Designing a minibinder against RutC

The site on the aminoacrylate peracid reductase RutC poses a problem of mixed chemistry. Its loops and short helical stretches place acidic, basic and amide groups among leucines, prolines and exposed backbone. A binder has to cover the nonpolar patches while compensating the polar groups for the water it displaces.

Target sequence: MNQPTHTRIRMFNTKDTYPNQALDNDLCQAVRAGNTVYVRGQVGTDFDGNLVGLGDPQAQAQQAMKNIKQLLEEAGSDLSHIVKTTTYIIDPRYREPVYQEVGKWLKGVFPISTGLVVSALGQPQWLMEIDVIAVIPDNWKPAQV

Starting binder, a 64-residue helical minibinder: MITFEELYDAVYDTYIADGYSEEAAEFLADVYVQLAYYYYVIMGDEKAYEEVIKNLRKYGIINI

Predicted structure:
């Protein structure tokens, strides 16, 4: 019987990602522990560090979901495995555009959802953030492309 | 082009009209002024600033 495994996906240090801040934290974008995948909160920043959607929460949500899809695939998972989302927005007027965008990506998935309006995120250009937890079904395999 | 003071006042007025307390409206006005300040002053990127203002109008954060 195999022990659960624990894989870190896209390791980085905050000194490299945020060179203009006095930070030095070893993090990663996602962790797979057995069949459970935890995805770090994603903002509208792509993996090259470019913010997509300047002042535009819908466009930022789209990029965040694109990031989540990529991270889940790197973990051997899929968007259909998401069981929980937690969504942070800086303004209640952003709820509809963000939820509508996330909902397009998760049609038919039925995750549980927590949504919060917060005073700010880690940088002023970030208008929304979303993290997810996914659980891979036993014996599931990615579709062949 | 709107000034930062005009932006502050426009956001403040939006949230007062939405029934927010003065303290909350002041806080939210500061949030959006900081966003605009970041692009216009810190990044020196006038096109990014104009895009931000366009989207603040689009989402009803300001009406000017």
């Amino acid at each position: 019987m195999n022990q659960p495994t624990h894989t870190r996906i896209r390791m980085f240090n905050t000194k490299d990602t945020y060179p203009n801040q006095a930070l030095d934290n070893d993090l990663c974008q996602a962790v797979r522990a057995g069949n459970t995948v935890y995805v770090r909160g994603q903002v509208g920043t792509d993996f090259d560090g470019n913010l997509v959607g300047l002042g535009d929460p819908q466009a930022q949500a789209q990029q965040a979901m694109k990031n989540i899809k990529q991270l889940l695939e790197e973990a051997g998972s899929d968007l259909s495995h998401i069981v929980k989302t937690t969504t942070y927005i800086i303004d209640p007027r952003y709820r509809e555009p963000v939820y509508q965008e996330v909902g397009k990506w998760l049609k038919g998935v039925f995750p549980i959802s927590t949504g919060l309006v917060v005073s700010a995120l880690g940088q002023p250009q970030w208008l929304m953030e979303i993290d997810v937890i996914a659980v891979i079904p036993d014996n599931w395999k990615p579709a062949q492309v | 082009m709107i000034t930062f003071e005009e932006l502050y006042d426009a956001v403040y007025d939006t949230y007062i009209a939405d029934g927010y307390s003065e303290e909350a409206a002041e806080f939210l006005a500061d949030v959006y002024v900081q966003l605009a300040y970041y692009y216009y002053v810190i990044m020196g990127d006038e096109k990014a600033y104009e895009e931000v203002i366009k989207n603040l109008r689009k989402y009803g954060i300001i009406n000017i």

All structures and outcomes here come from computation, and none is measured by experiment. The starting binder has no reliably modelled position on the target. Each trial applies one or more swaps to the working design, the best so far. Residues belong to the binder unless identified as the target's.

1. The Phe27His variant, altered in helix 2, is predicted to bind better than the starting design. With Phe27 there is no dependable binding mode, whereas His27 rests against target Ser119 and hydrogen-bonds to its backbone. An imidazole keeps a flat ring but adds polar nitrogens, so it plausibly anchors the helix in a way that a phenyl ring cannot. His27 enters the working design.

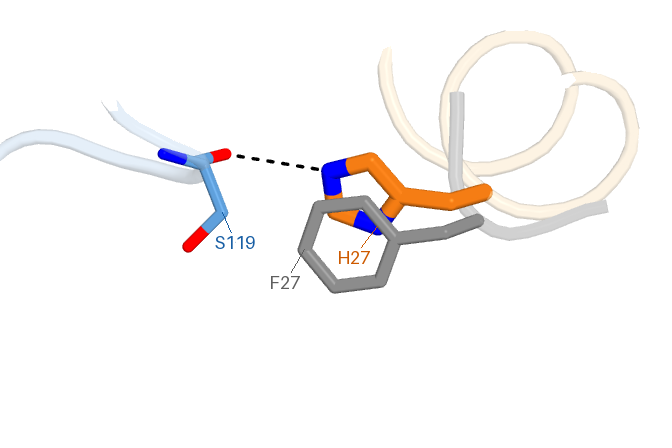
Phe27His beside target Ser119, with the old side chain in gray, the new one in orange and target residues in blue. The close-ups each come from a single predicted structure, whose polar contacts are dashed; a bond that most other predictions lack is treated as absent in the text.

2. With Leu35Glu in helix 2, predicted affinity falls. Leu35 lies against target Gln125, and with glutamate the model no longer settles on a binding mode. Exchanging a nonpolar contact for a charge that is costly to strip of water may be more than this interface can absorb. The working design is unchanged.

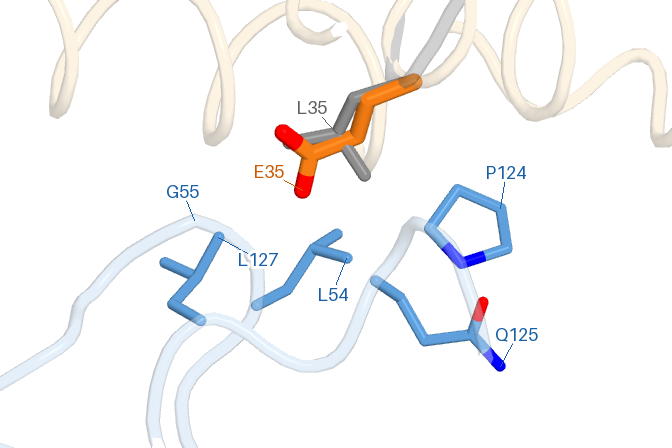
Leu35Glu with target Leu54, Gly55, Pro124, Gln125 and Leu127.

3. Variant Tyr59Asn, in helix 3, behaves as a compromised binder in the model. Tyr59 hydrogen-bonds to target Asp56 and spreads across the target's Asp56, Pro57, Tyr94 and Pro97. With asparagine, the placement of the binder becomes uncertain. The small amide can form hydrogen bonds, but it probably lacks the reach and ring surface needed here. Tyr59 stays.

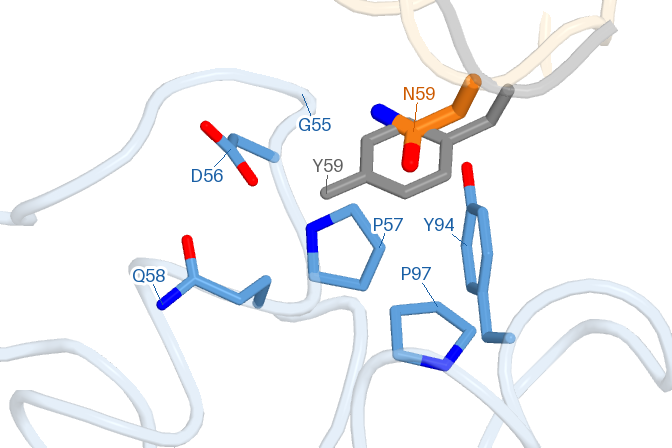
Tyr59Asn with target Asp56, Pro57, Tyr94 and Pro97.

4. The Thr14Asn variant, in helix 1, looks like a far better binder in the prediction. Both side chains only graze target Arg93, so the local contact does not explain the gain. The new contacts arise elsewhere: Leu28 meets target Asp91, the Gly60 backbone hydrogen-bonds to target Arg93, and Ile61 leans on target Tyr94. The swap may let the whole binder seat differently. Asn14 is carried forward.

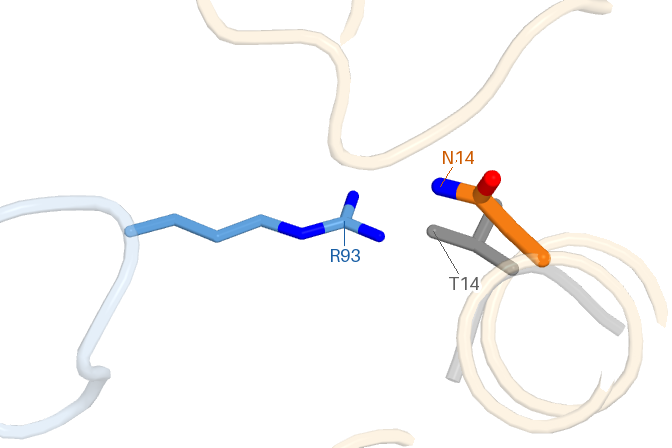
Thr14Asn beside target Arg93.

5. The paired swap Tyr32His/Tyr40Leu, in helix 2, raises predicted affinity. Tyr32 touches the target's Ile90 and Tyr94 and hydrogen-bonds to its Asp91 and Tyr94. The smaller His32 keeps the bond to Asp91 and sits against both Asp91 and Tyr94. Position 40 has no lasting target contact with either residue.

Elsewhere, Leu28 gains target Pro92, while Tyr15, Tyr39 and Val52 lose their packing against the target's Asp91, Gln125 and Leu54, respectively. Histidine is a reasonable partner for a carboxylate, but neither swap is tested alone, so the credit cannot be divided. Both are kept.

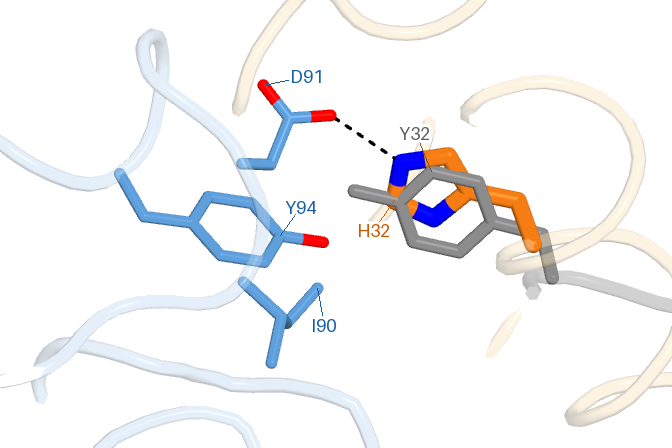
Tyr32His with target Ile90, Asp91 and Tyr94.

6. Variant Tyr59Phe is modelled as a weaker binder. The ring still covers the target's Asp56, Pro57 and Pro97 and now touches its Gln58, but without the hydroxyl it cannot hydrogen-bond to Asp56. Lys58 gains a salt bridge to that aspartate and Val52 regains target Leu54, yet these do not make up the difference. Together with trial 3, this suggests that both ring and hydroxyl matter. Tyr59 is retained.

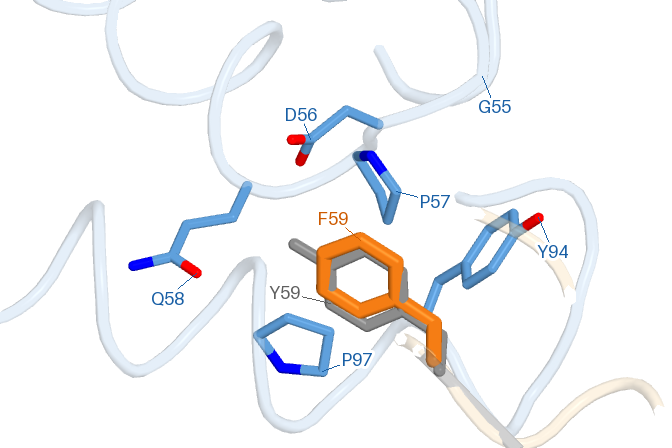
Tyr59Phe with target Asp56, Pro57, Gln58 and Pro97.

7. The Tyr15Asn/Leu28Met variant, spanning helices 1 and 2, looks like a far worse binder in the model. Tyr15 hydrogen-bonds to target Asp91 and lies along target Arg93, whereas the shorter Asn15 loses the bond and scarcely reaches the arginine. Met28 keeps the contact that Leu28 makes with target Asp91 but gives up target Pro92. A new backbone hydrogen bond between Asn14 and target Arg93 does not compensate. Either swap could be responsible, and neither is kept.

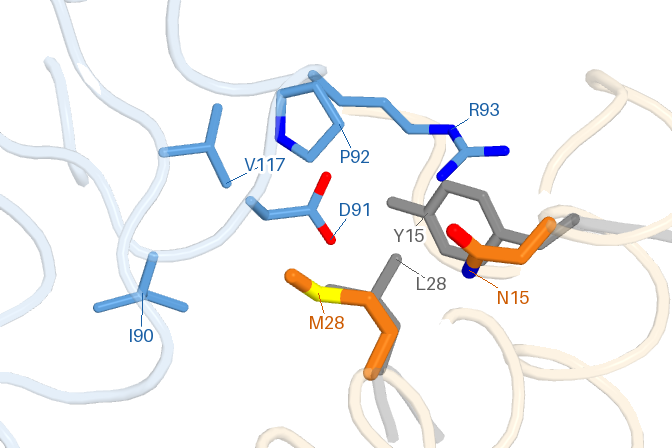
Tyr15Asn/Leu28Met with target Asp91, Pro92 and Arg93.

8. With Val31Leu in helix 2, predicted affinity holds about steady. Val31 only brushes the target's Ile90 and Ser119, while the longer leucine makes fuller contact with Ile90. There seems to be room for either aliphatic side chain, and the added contact brings no clear benefit. The working design keeps valine.

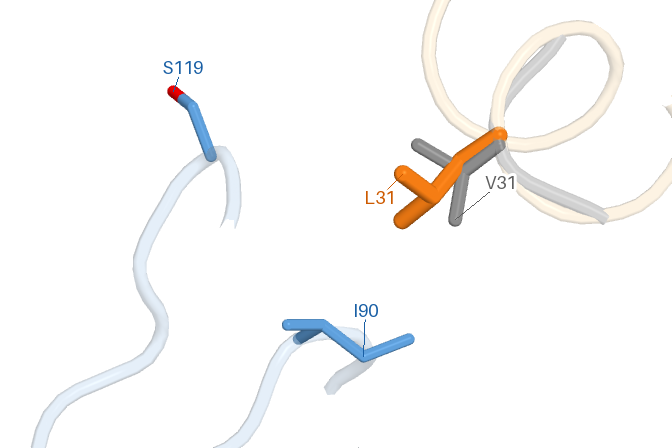
Val31Leu with target Ile90 and Ser119.

9. Variant Val52Met, in helix 3, behaves as a severely compromised binder in the prediction. Val52 lightly touches the target's Leu54 and Gly55, and methionine retains only the faint contact with Gly55. The wider changes are more telling. Asn55 moves its hydrogen bond from the backbone of target Leu54 to that of target Gly55, Tyr59 stops resting on target Asp56, and the distant His27 loses its bond to target Ser119. The longer side chain may shift how the binder sits. Val52 stays.

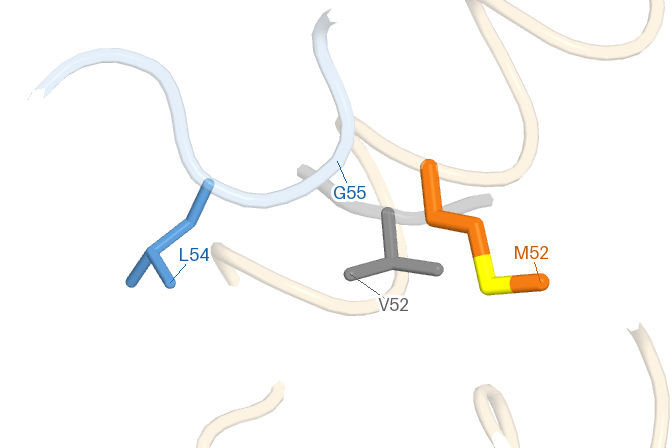
Val52Met with target Leu54 and Gly55.

10. The Asn55Lys/Tyr59Thr variant, in helix 3, is expected to bind far worse. Asn55 hydrogen-bonds to the backbone of target Leu54 and fits against the target's Gly55 and Asp56, while Tyr59 bonds to that same aspartate and covers the nearby prolines. With both replaced, no reliable complex emerges. Losing the tyrosine is unfavorable in earlier trials, but the share due to lysine cannot be separated. Both swaps are dropped.

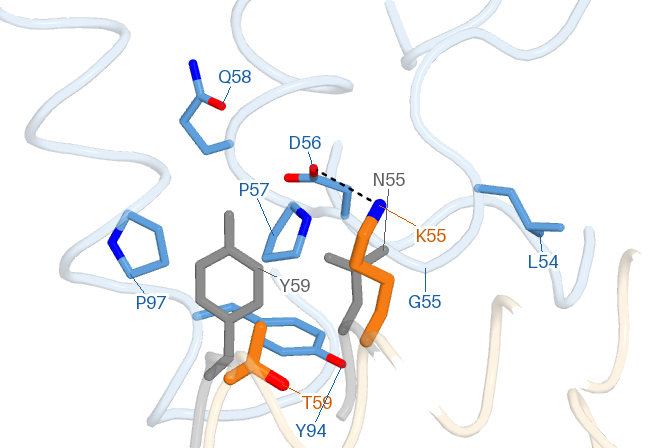
Asn55Lys/Tyr59Thr with target Leu54, Gly55, Asp56, Pro57 and Pro97.

11. The swap Glu51Met, in helix 3, lowers computed affinity. Glu51 sits at the fringe of target Leu54, and methionine makes a fuller nonpolar contact with it. That would ordinarily seem helpful, so the contacts do not account for the result. One possibility is that glutamate better suits a position still largely exposed to water. Glu51 remains.

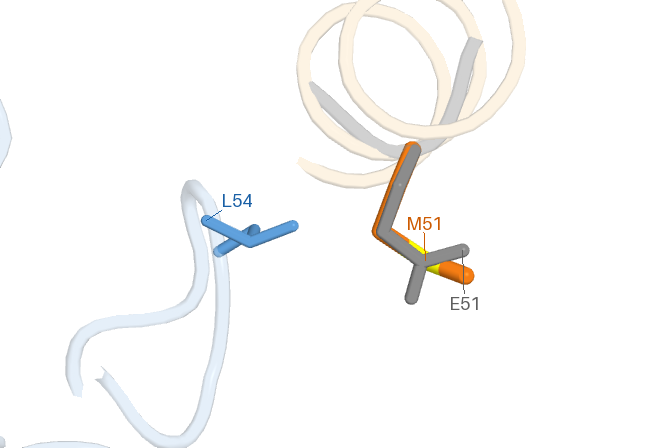
Glu51Met beside target Leu54.

12. Variant Val52Ala is modelled as a much weaker binder. Alanine loses the light contacts of valine with the target's Leu54 and Gly55. As with methionine, Asn55 switches its backbone partner from target Leu54 to Gly55, and Tyr59 loses its packing against target Asp56. Leu35 also leaves target Gln125, although Met43 gains target Leu54. Since both a longer and a shorter side chain fare badly, valine probably has the shape that holds helix 3 in register. It is retained.

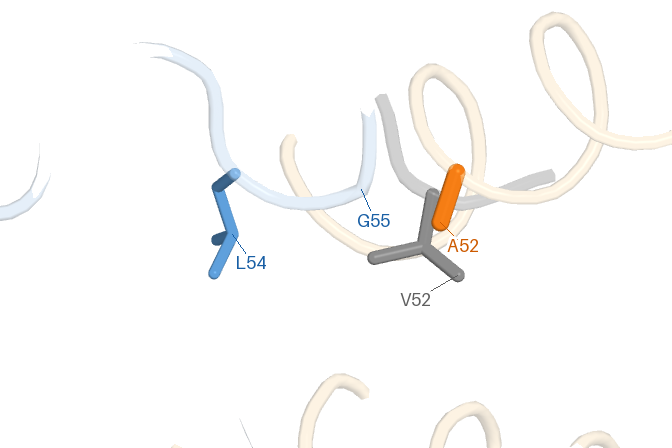
Val52Ala with target Leu54 and Gly55.

13. The Tyr15Phe/Val52Phe variant, spanning helices 1 and 3, looks like a far worse binder in the model. The complex can no longer be placed with confidence. Phe15 lacks the hydroxyl with which tyrosine bonds to target Asp91, and Phe52 puts a bulky ring where valine just reaches the target's Leu54 and Gly55. Either could be harmful, and the pair does not tell us which. Neither is carried forward.

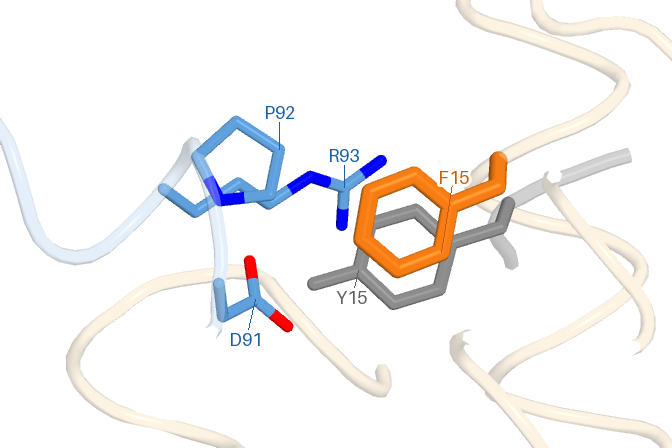
Tyr15Phe with target Asp91, Pro92 and Arg93.

14. With Asn55Arg, predicted affinity falls. Arginine keeps the contacts with the target's Gly55 and Asp56 and adds a salt bridge to the aspartate, while Ala48 gains target Leu54. However, the hydrogen bond from Asn55 to the backbone of target Leu54 disappears. A compact amide bonded to backbone seems to be worth more here than a charge pair on a long, flexible side chain. Asn55 stays.

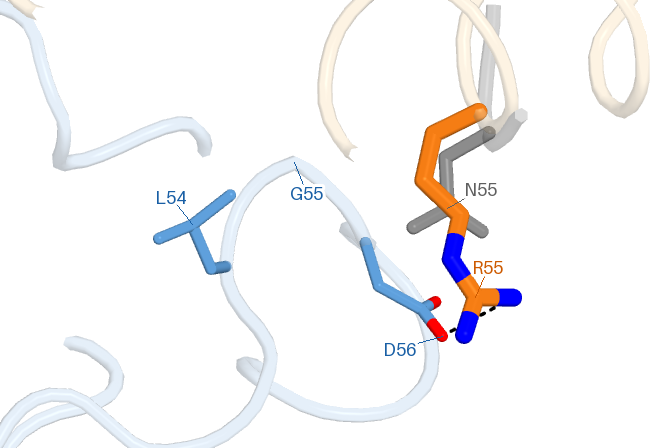
Asn55Arg with target Leu54, Gly55 and Asp56.

15. Variant Tyr59Gln behaves as a severely weakened binder in the computation. Glutamine touches only target Pro57, giving up the hydrogen bond to target Asp56 and the packing against both that residue and target Pro97. His32 and Ile61 also lose packing against the target's Asp91 and Arg93, respectively, although Tyr39 regains target Gln125. A flexible polar chain apparently cannot replace a rigid ring that both covers prolines and positions a hydroxyl. Tyr59 is kept.

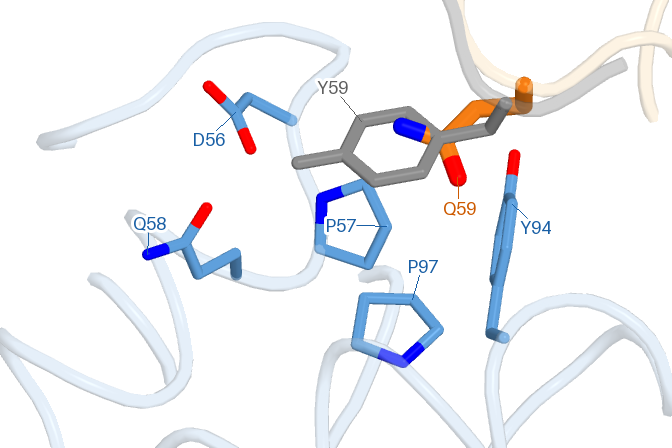
Tyr59Gln with target Asp56, Pro57 and Pro97.

16. The Leu35Glu variant of the current working design is predicted to bind better. Leu35 rests on target Gln125, whereas Glu35 only skims the target's Gly55, Pro124 and Leu127. Tyr38 and Tyr39 now take up the contact with Gln125, so the benefit may come from these neighbors more than from the carboxylate.

The same swap is unfavorable in trial 2, before Thr14Asn and Tyr32His/Tyr40Leu are present. Perhaps a binder better anchored elsewhere can afford to release the leucine contact. The effect of a swap evidently depends on its background, and this time Glu35 is adopted.

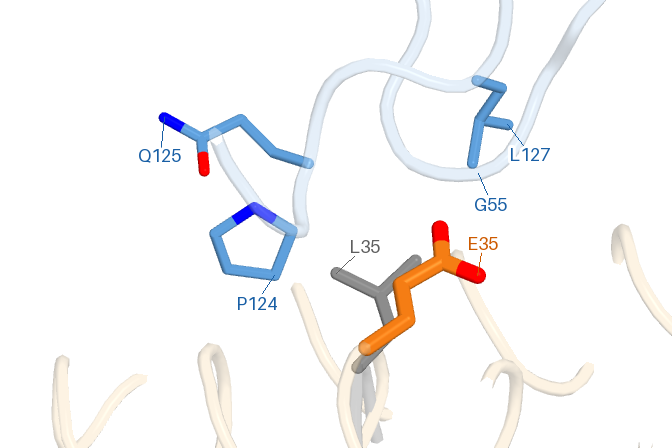
Leu35Glu with target Gly55, Pro124, Gln125 and Leu127.

The best design overall is Thr14Asn/Phe27His/Tyr32His/Leu35Glu/Tyr40Leu. It is predicted to bind far better than the starting design, and its interface is modelled with confidence.

Final sequence: MITFEELYDAVYDNYIADGYSEEAAEHLADVHVQEAYYYLVIMGDEKAYEEVIKNLRKYGIINI

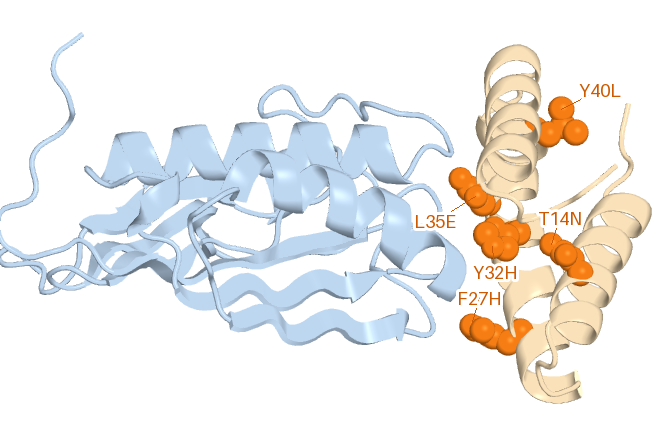
The final complex, with the target in pale blue, the binder in pale orange and side chains that differ from the start as orange spheres.

What do the predictions favor against this target? Around the target's Asp91 and Arg93, they favor well-placed polar partners. In the final model, Tyr15 and His32 hydrogen-bond to the aspartate, while the arginine receives hydrogen bonds from Asn14 and the Gly60 backbone and a salt bridge from Asp18. Nonpolar surface surrounds this network, with Tyr20 and Leu28 on target Pro92, Val31 on target Ile90 and Ile61 on target Tyr94. Leucine serves about as well as valine at position 31.

Along the target's Leu54 to Pro57, the predictions favor tyrosine at 59 for both ring and hydroxyl, asparagine at 55 for its bond to the backbone, and valine at 52 for its apparent fit. Toward the edges, they favor histidine at 27 against the backbone of target Ser119, and Tyr38 and Tyr39 against target Gln125. Glutamate at 35 is favored only with the other retained swaps in place.

The predictions argue against replacing Tyr59, changing the size of residue 52, or trading the hydrogen bond of Asn55 for a salt bridge. Tyr15 is also best left alone, although it is only tested in paired swaps. Extra nonpolar contact at positions 31 and 51 brings no predicted gain, so a new contact should always be judged by how the whole interface responds.